Designing a nanobody against sporulation protein YabP

The target is sporulation protein YabP from an Oscillospiraceae bacterium.

Target sequence: MDGGVFMQNNSIAAPQNIVMENRKNLRVSGVKDIDSFTETRIVLSTIMGELVIRGEDLHVTALDAETGDFSMTGNISSCVYSRKSVMDGPIKKLFR

Starting nanobody, numbered sequentially along the chain: EVQLVESGGGLVQAGGSLRLSCVASGITLSNGEQAWYRQPPGNERDWVATIVVSRTRYADSVKGRFTVSRDNAKNTLYLQMNSLEPEDTATYYCWDYANKIWGQGTLVTVSS

All structures and binding outcomes here are computational estimates, and none has been measured.

1. What does p.Arg55Lys do in the nanobody's CDR2? Arg55 forms a salt bridge with target Asp33, hydrogen-bonds to the backbone of Ile34 and Asp35, and contacts both residues and Phe37. Prediction: The variant is superior by the score and becomes the current lead. Lysine keeps the salt bridge and the Asp35 and Phe37 contacts but loses the backbone bonds, so a smaller cation may simply fit better.

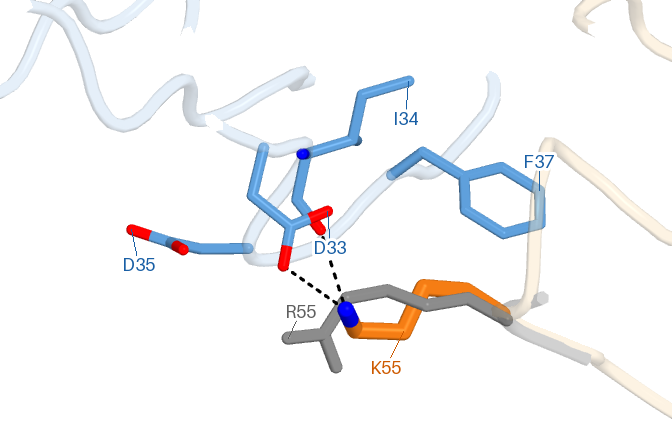
p.Arg55Lys beside target Asp33, Ile34, Asp35 and Phe37, with the old side chain gray, the new one orange and the target blue. These views use one predicted model apiece and draw its polar contacts as dashes; some don't hold up in repeat predictions, and the text doesn't count them.

2. How do p.Asn31Tyr, p.Val52Ile and p.Tyr97Trp fare together? Asn31 (CDR1) shares a backbone hydrogen bond with target Leu63, Val52 touches Phe37 and Val60, and Tyr97 (CDR3) lies against His59. Prediction: Computed affinity falls, and the lead stays. Tyr31 adds contact with target Asp64, Ile52 reaches Ile34, and Trp97 hydrogen-bonds to His59. These gains do not explain the decline.

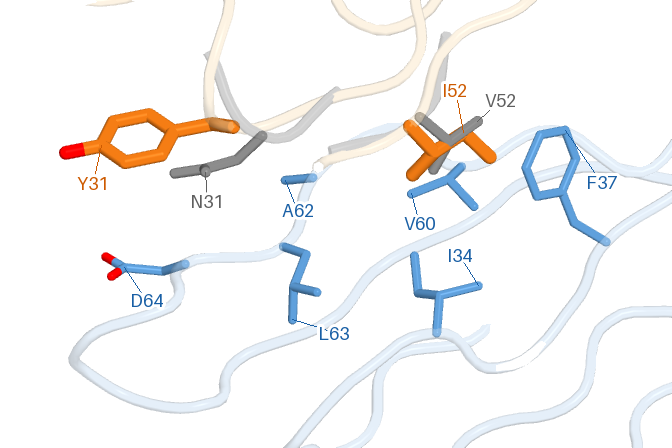
p.Asn31Tyr and p.Val52Ile with target Ile34, Phe37, Val60 and Ala62 to Asp64.

3. What follows from p.Gly32Glu with p.Lys55Gly? Gly32 (CDR1) grazes target Val60, Thr61 and Ala62, while Lys55 pairs with Asp33. Prediction: The pair is strongly deleterious, and no reliable complex emerges. Crowding at position 32, loss of the lysine, or both could be responsible.

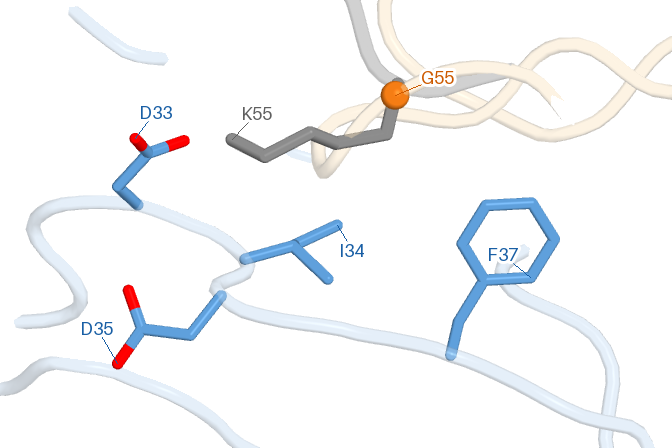
p.Lys55Gly, overlaid on the lead's pose, near target Asp33, Ile34, Asp35 and Phe37.

4. And p.Gly32Tyr alone, where glycine skims target Val60 to Ala62? Prediction: Modelled affinity falls sharply, and the nanobody cannot be placed with confidence. The loop may need glycine's small size or backbone flexibility to lie along this target strand.

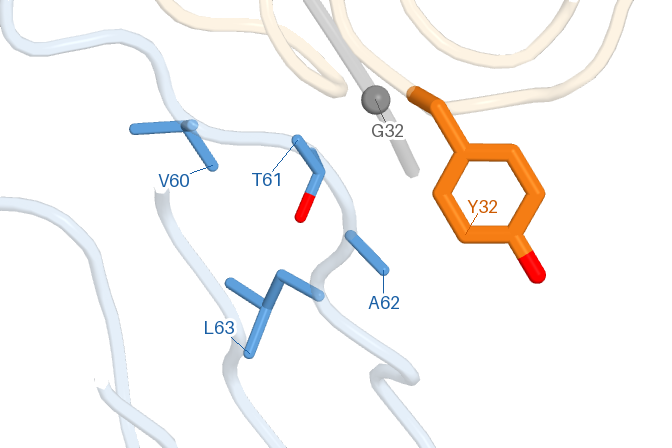
p.Gly32Tyr beside target Val60 to Leu63.

5. What about p.Gly32Asp with p.Val52Phe? Gly32 sits close to target Val60 to Ala62, and Val52 rests on Phe37 and Val60. Prediction: This variant is far inferior by the score, with no dependable binding geometry. Both mutations add bulk, which may obstruct a close approach, but their effects cannot be separated.

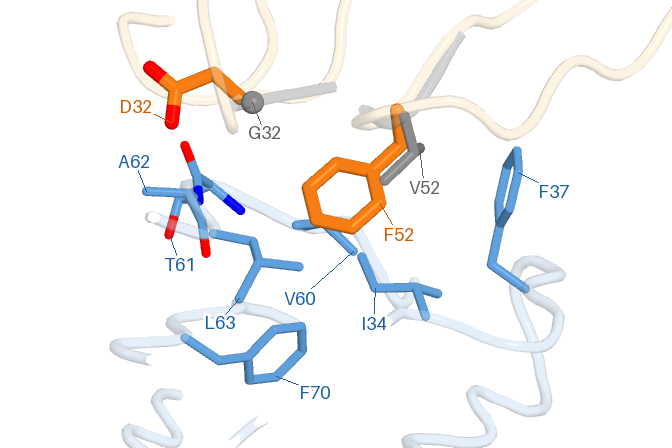
p.Gly32Asp and p.Val52Phe, overlaid on the lead's pose, near target Ile34, Phe37, Val60 to Leu63 and Phe70.

6. Where do p.Gln34Thr and p.Tyr97Trp take the design? The nanobody's Gln34 has no consistent target contact, and Tyr97 touches target His59. Prediction: The combination is beneficial and becomes the current lead. Trp97 both contacts and hydrogen-bonds to His59, a plausible source of the gain. Thr34 still lacks a steady partner, though it could help indirectly.

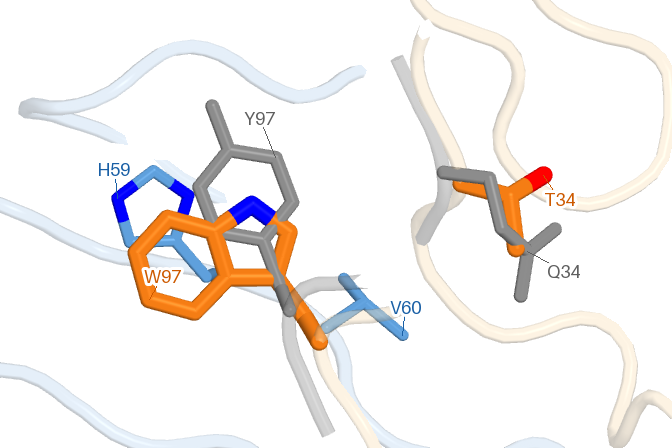
p.Gln34Thr and p.Tyr97Trp with target His59 and Val60.

7. What is the effect of p.Asn31Thr, p.Gly32Tyr and p.Lys55His? In this lead, Asn31 touches target Leu63 and Gly32 brushes Val60 to Leu63. Lys55 now hydrogen-bonds to the target's Ile34 backbone and contacts Asp35 and Phe37. Prediction: Expected affinity falls steeply. Thr31 makes a backbone bond with target Leu63, Tyr32 meets Thr61 and Ala62, and His55 keeps lysine's partners. Tyr32 is the natural suspect, given variant 4, although the others may contribute.

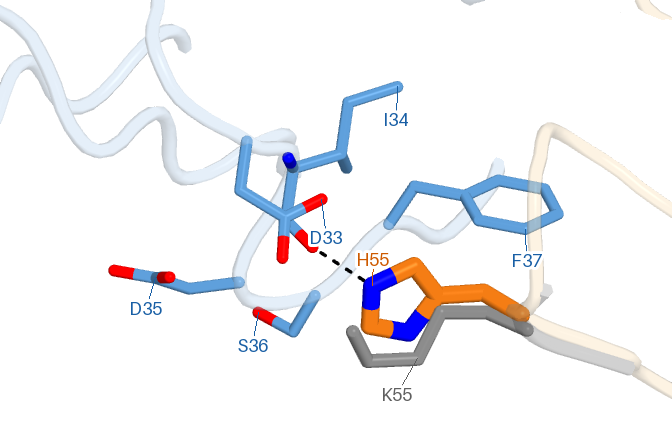
p.Lys55His beside target Asp33 to Phe37.

8. How does p.Trp97His compare, given that tryptophan lies against target His59 and hydrogen-bonds to it? Prediction: Histidine is inferior by the score, so Trp97 stays. His97 still touches His59, but its hydrogen bond goes to target Thr73. The smaller ring probably covers His59 less well.

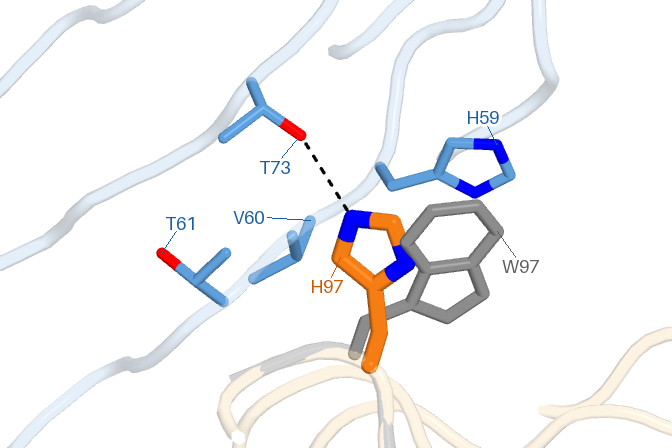
p.Trp97His with target His59 to Thr61 and Thr73.

9. What if p.Trp97Asp replaces that same partner of target His59? Prediction: The mutation is severely deleterious, leaving the complex uncertain. Aspartate is small, charged and ringless, and the series at this position suggests that broad aromatic contact matters.

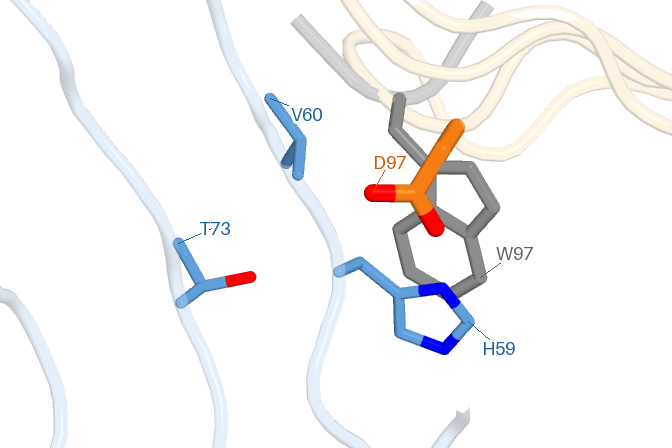
p.Trp97Asp with target His59, Val60 and Thr73.

10. What comes of p.Glu33Leu, p.Val53Phe and p.Lys55Phe? Glu33 (CDR1) contacts and hydrogen-bonds to target His59 and Val60, including a backbone-to-backbone bond with Val60. Val53 touches target Ile34 and Leu63, and Lys55 bonds to the Ile34 backbone. Prediction: The trio is far inferior by the score and has no trustworthy placement. Hydrophobic replacements remove two side chains' hydrogen bonding, a possible cause that this variant cannot isolate.

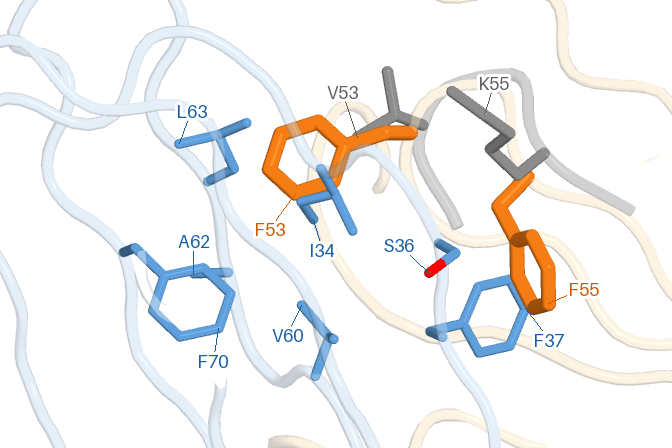
p.Val53Phe and p.Lys55Phe, overlaid on the lead's pose, near target Ile34, Ser36, Phe37, Val60, Ala62, Leu63 and Phe70.

11. What does p.Glu33Leu do by itself, in place of the glutamate bonded to target His59 and Val60? Prediction: Computed affinity falls drastically, and again no convincing complex forms. Leucine's side chain cannot accept hydrogen bonds, which suggests that the carboxylate anchors this loop.

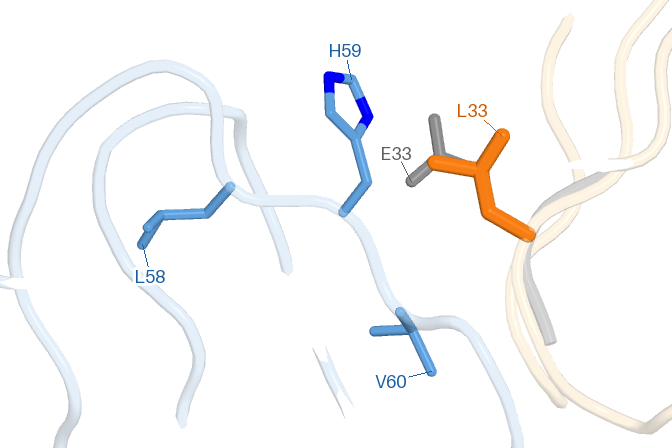
p.Glu33Leu, overlaid on the lead's pose, near target Leu58 to Val60.

12. How does the polar mutation p.Glu33Asn behave at the same site, facing target His59 and Val60? Prediction: It is strongly deleterious, and Glu33 stays. Asn33 bonds to the backbone of target Val60 and Thr61 but loses His59. New contacts from the nanobody's Asn31 and Val52 do not compensate, so glutamate's reach, charge or both seem important.

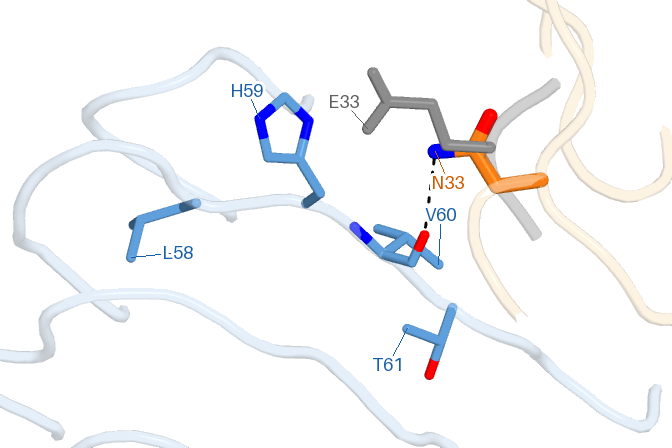
p.Glu33Asn with target Leu58 to Thr61.

13. What happens with p.Ser30Lys, p.Val52Ile and p.Val53Gln? Ser30 (CDR1) hydrogen-bonds to the backbone of target Thr61 and Leu63. Val52 touches target Phe37 and Val60, and Val53 touches Ile34 and Leu63. Prediction: Modelled affinity rises greatly, making this the current lead. Ile52 extends to target Ile34, and Gln53 keeps valine's contacts while bonding to the Leu63 backbone. Lys30 only skims target Leu63 and Glu66. The nanobody's Asn31 gains a backbone bond with Leu63, while Glu33 loses its backbone-to-backbone bond with Val60. Fuller hydrophobic packing and the new hydrogen bonds may explain the gain, but no single mutation can claim it.

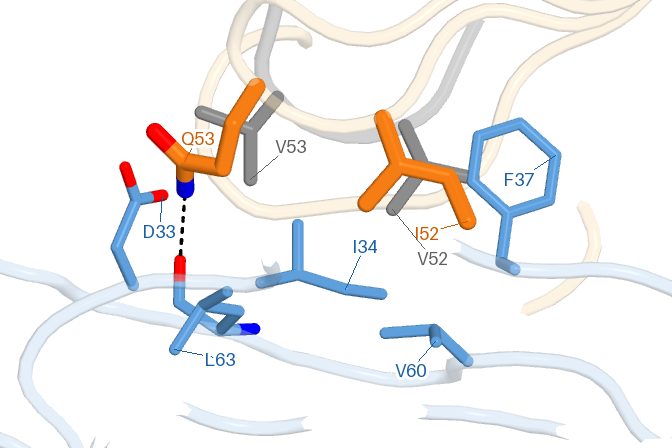
p.Val52Ile and p.Val53Gln with target Asp33, Ile34, Phe37, Val60 and Leu63.

14. What do p.Thr56Trp and p.Ala98Phe bring? Thr56 (CDR2) has only glancing contact with target Phe37, and Ala98 (CDR3) rests on Thr61. Prediction: The variant is far inferior by the score. Neither ring finds a new partner, and Gln53 loses contact with target Ile34. The added bulk may shift the interface.

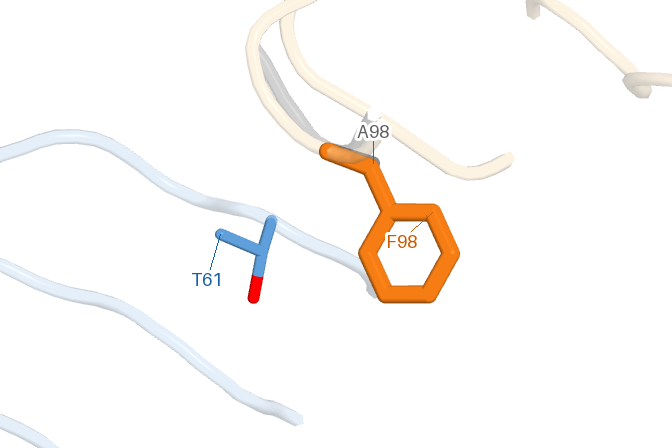
p.Ala98Phe beside target Thr61.

15. How much does p.Asn31Asp matter? Asn31 shares a backbone bond with target Leu63 and touches Asp64. Prediction: Expected affinity falls sharply. Asp31 keeps the backbone bond but loses target Asp64, and Lys55 loses Asp35, although Glu33 regains its backbone bond with Val60. Repulsion between Asp31 and target Asp64 is a likely cause.

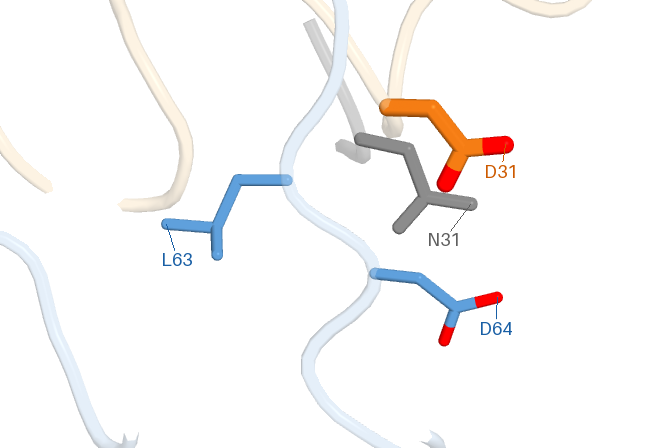
p.Asn31Asp with target Leu63 and Asp64.

16. What results from p.Glu33Ile with p.Ile52Glu? Glu33 bonds to target His59 and Val60, while Ile52 nestles against Ile34, Phe37 and Val60. Prediction: The exchange is severely deleterious, with no credible docking. It removes the apparent polar anchor and puts a charge against a hydrophobic patch, and either could suffice.

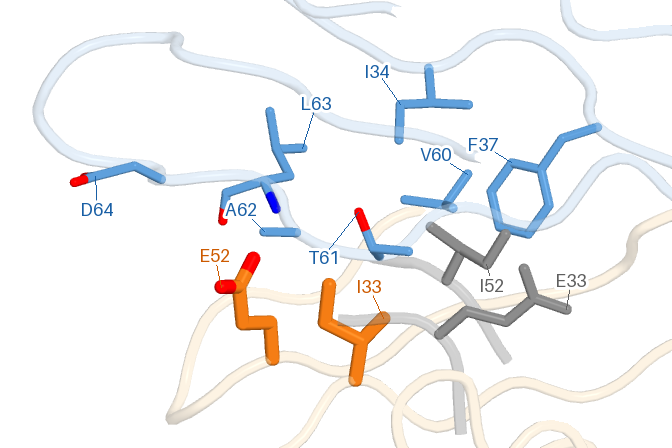
p.Glu33Ile and p.Ile52Glu with target Ile34, Phe37 and Val60 to Asp64.

17. What does p.Asn31Tyr do alone, replacing the asparagine beside target Leu63 and Asp64? Prediction: It is inferior by the score, and the lead stays. Tyr31 keeps both partners and adds target Ala62, and Glu33 regains its backbone bond with Val60. However, Gln53 loses target Ile34 and Lys55 loses Asp35, so the ring may unsettle CDR2.

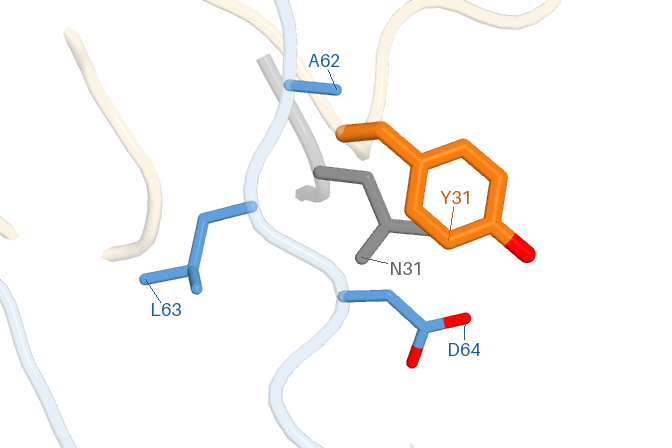
p.Asn31Tyr with target Ala62 to Asp64.

The best design is variant 13, which has a confidently modelled interface and is far superior to the start by the score. It carries p.Ser30Lys, p.Gln34Thr, p.Val52Ile, p.Val53Gln, p.Arg55Lys and p.Tyr97Trp.

Final sequence: EVQLVESGGGLVQAGGSLRLSCVASGITLKNGETAWYRQPPGNERDWVATIIQSKTRYADSVKGRFTVSRDNAKNTLYLQMNSLEPEDTATYYCWDWANKIWGQGTLVTVSS

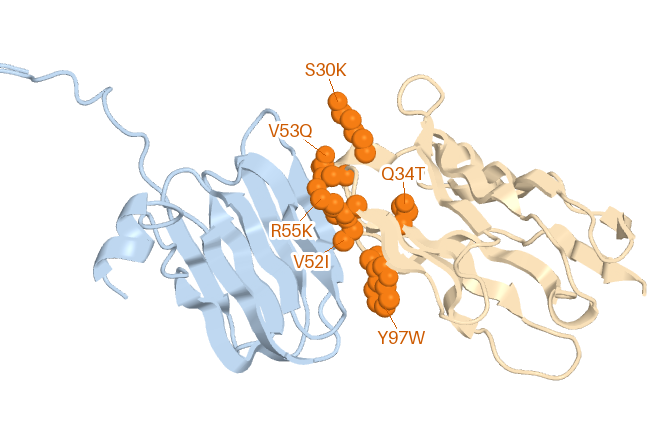
The final complex, with the target pale blue, the nanobody pale orange and the mutated side chains as orange spheres.

What does YabP want from a binder? The predictions favor a nanobody that spans two target stretches, Asp33 to Thr38 and His59 to Asp64. Along the second, they favor glutamate at nanobody position 33 for target His59 and the Val60 backbone, and a large aromatic, tryptophan, at 97 against His59. Glycine suits position 32, and neutral asparagine suits 31, beside target Leu63 and Asp64.

In CDR2, the favored design sets Ile52 against the target's hydrophobic Ile34, Phe37 and Val60, with Thr50 also touching Phe37. Gln53, Lys55 and Arg57 supply long polar side chains that reach the target backbone at Leu63, Ile34 and Phe37, respectively.

The predictions argue against replacing the nanobody's Glu33 or Gly32, placing an acid at 31 or 97, or using tyrosine at 31. Phenylalanine or glutamate at 52 and large rings at 56 and 98 also look unfavorable, though these were tried only in combinations.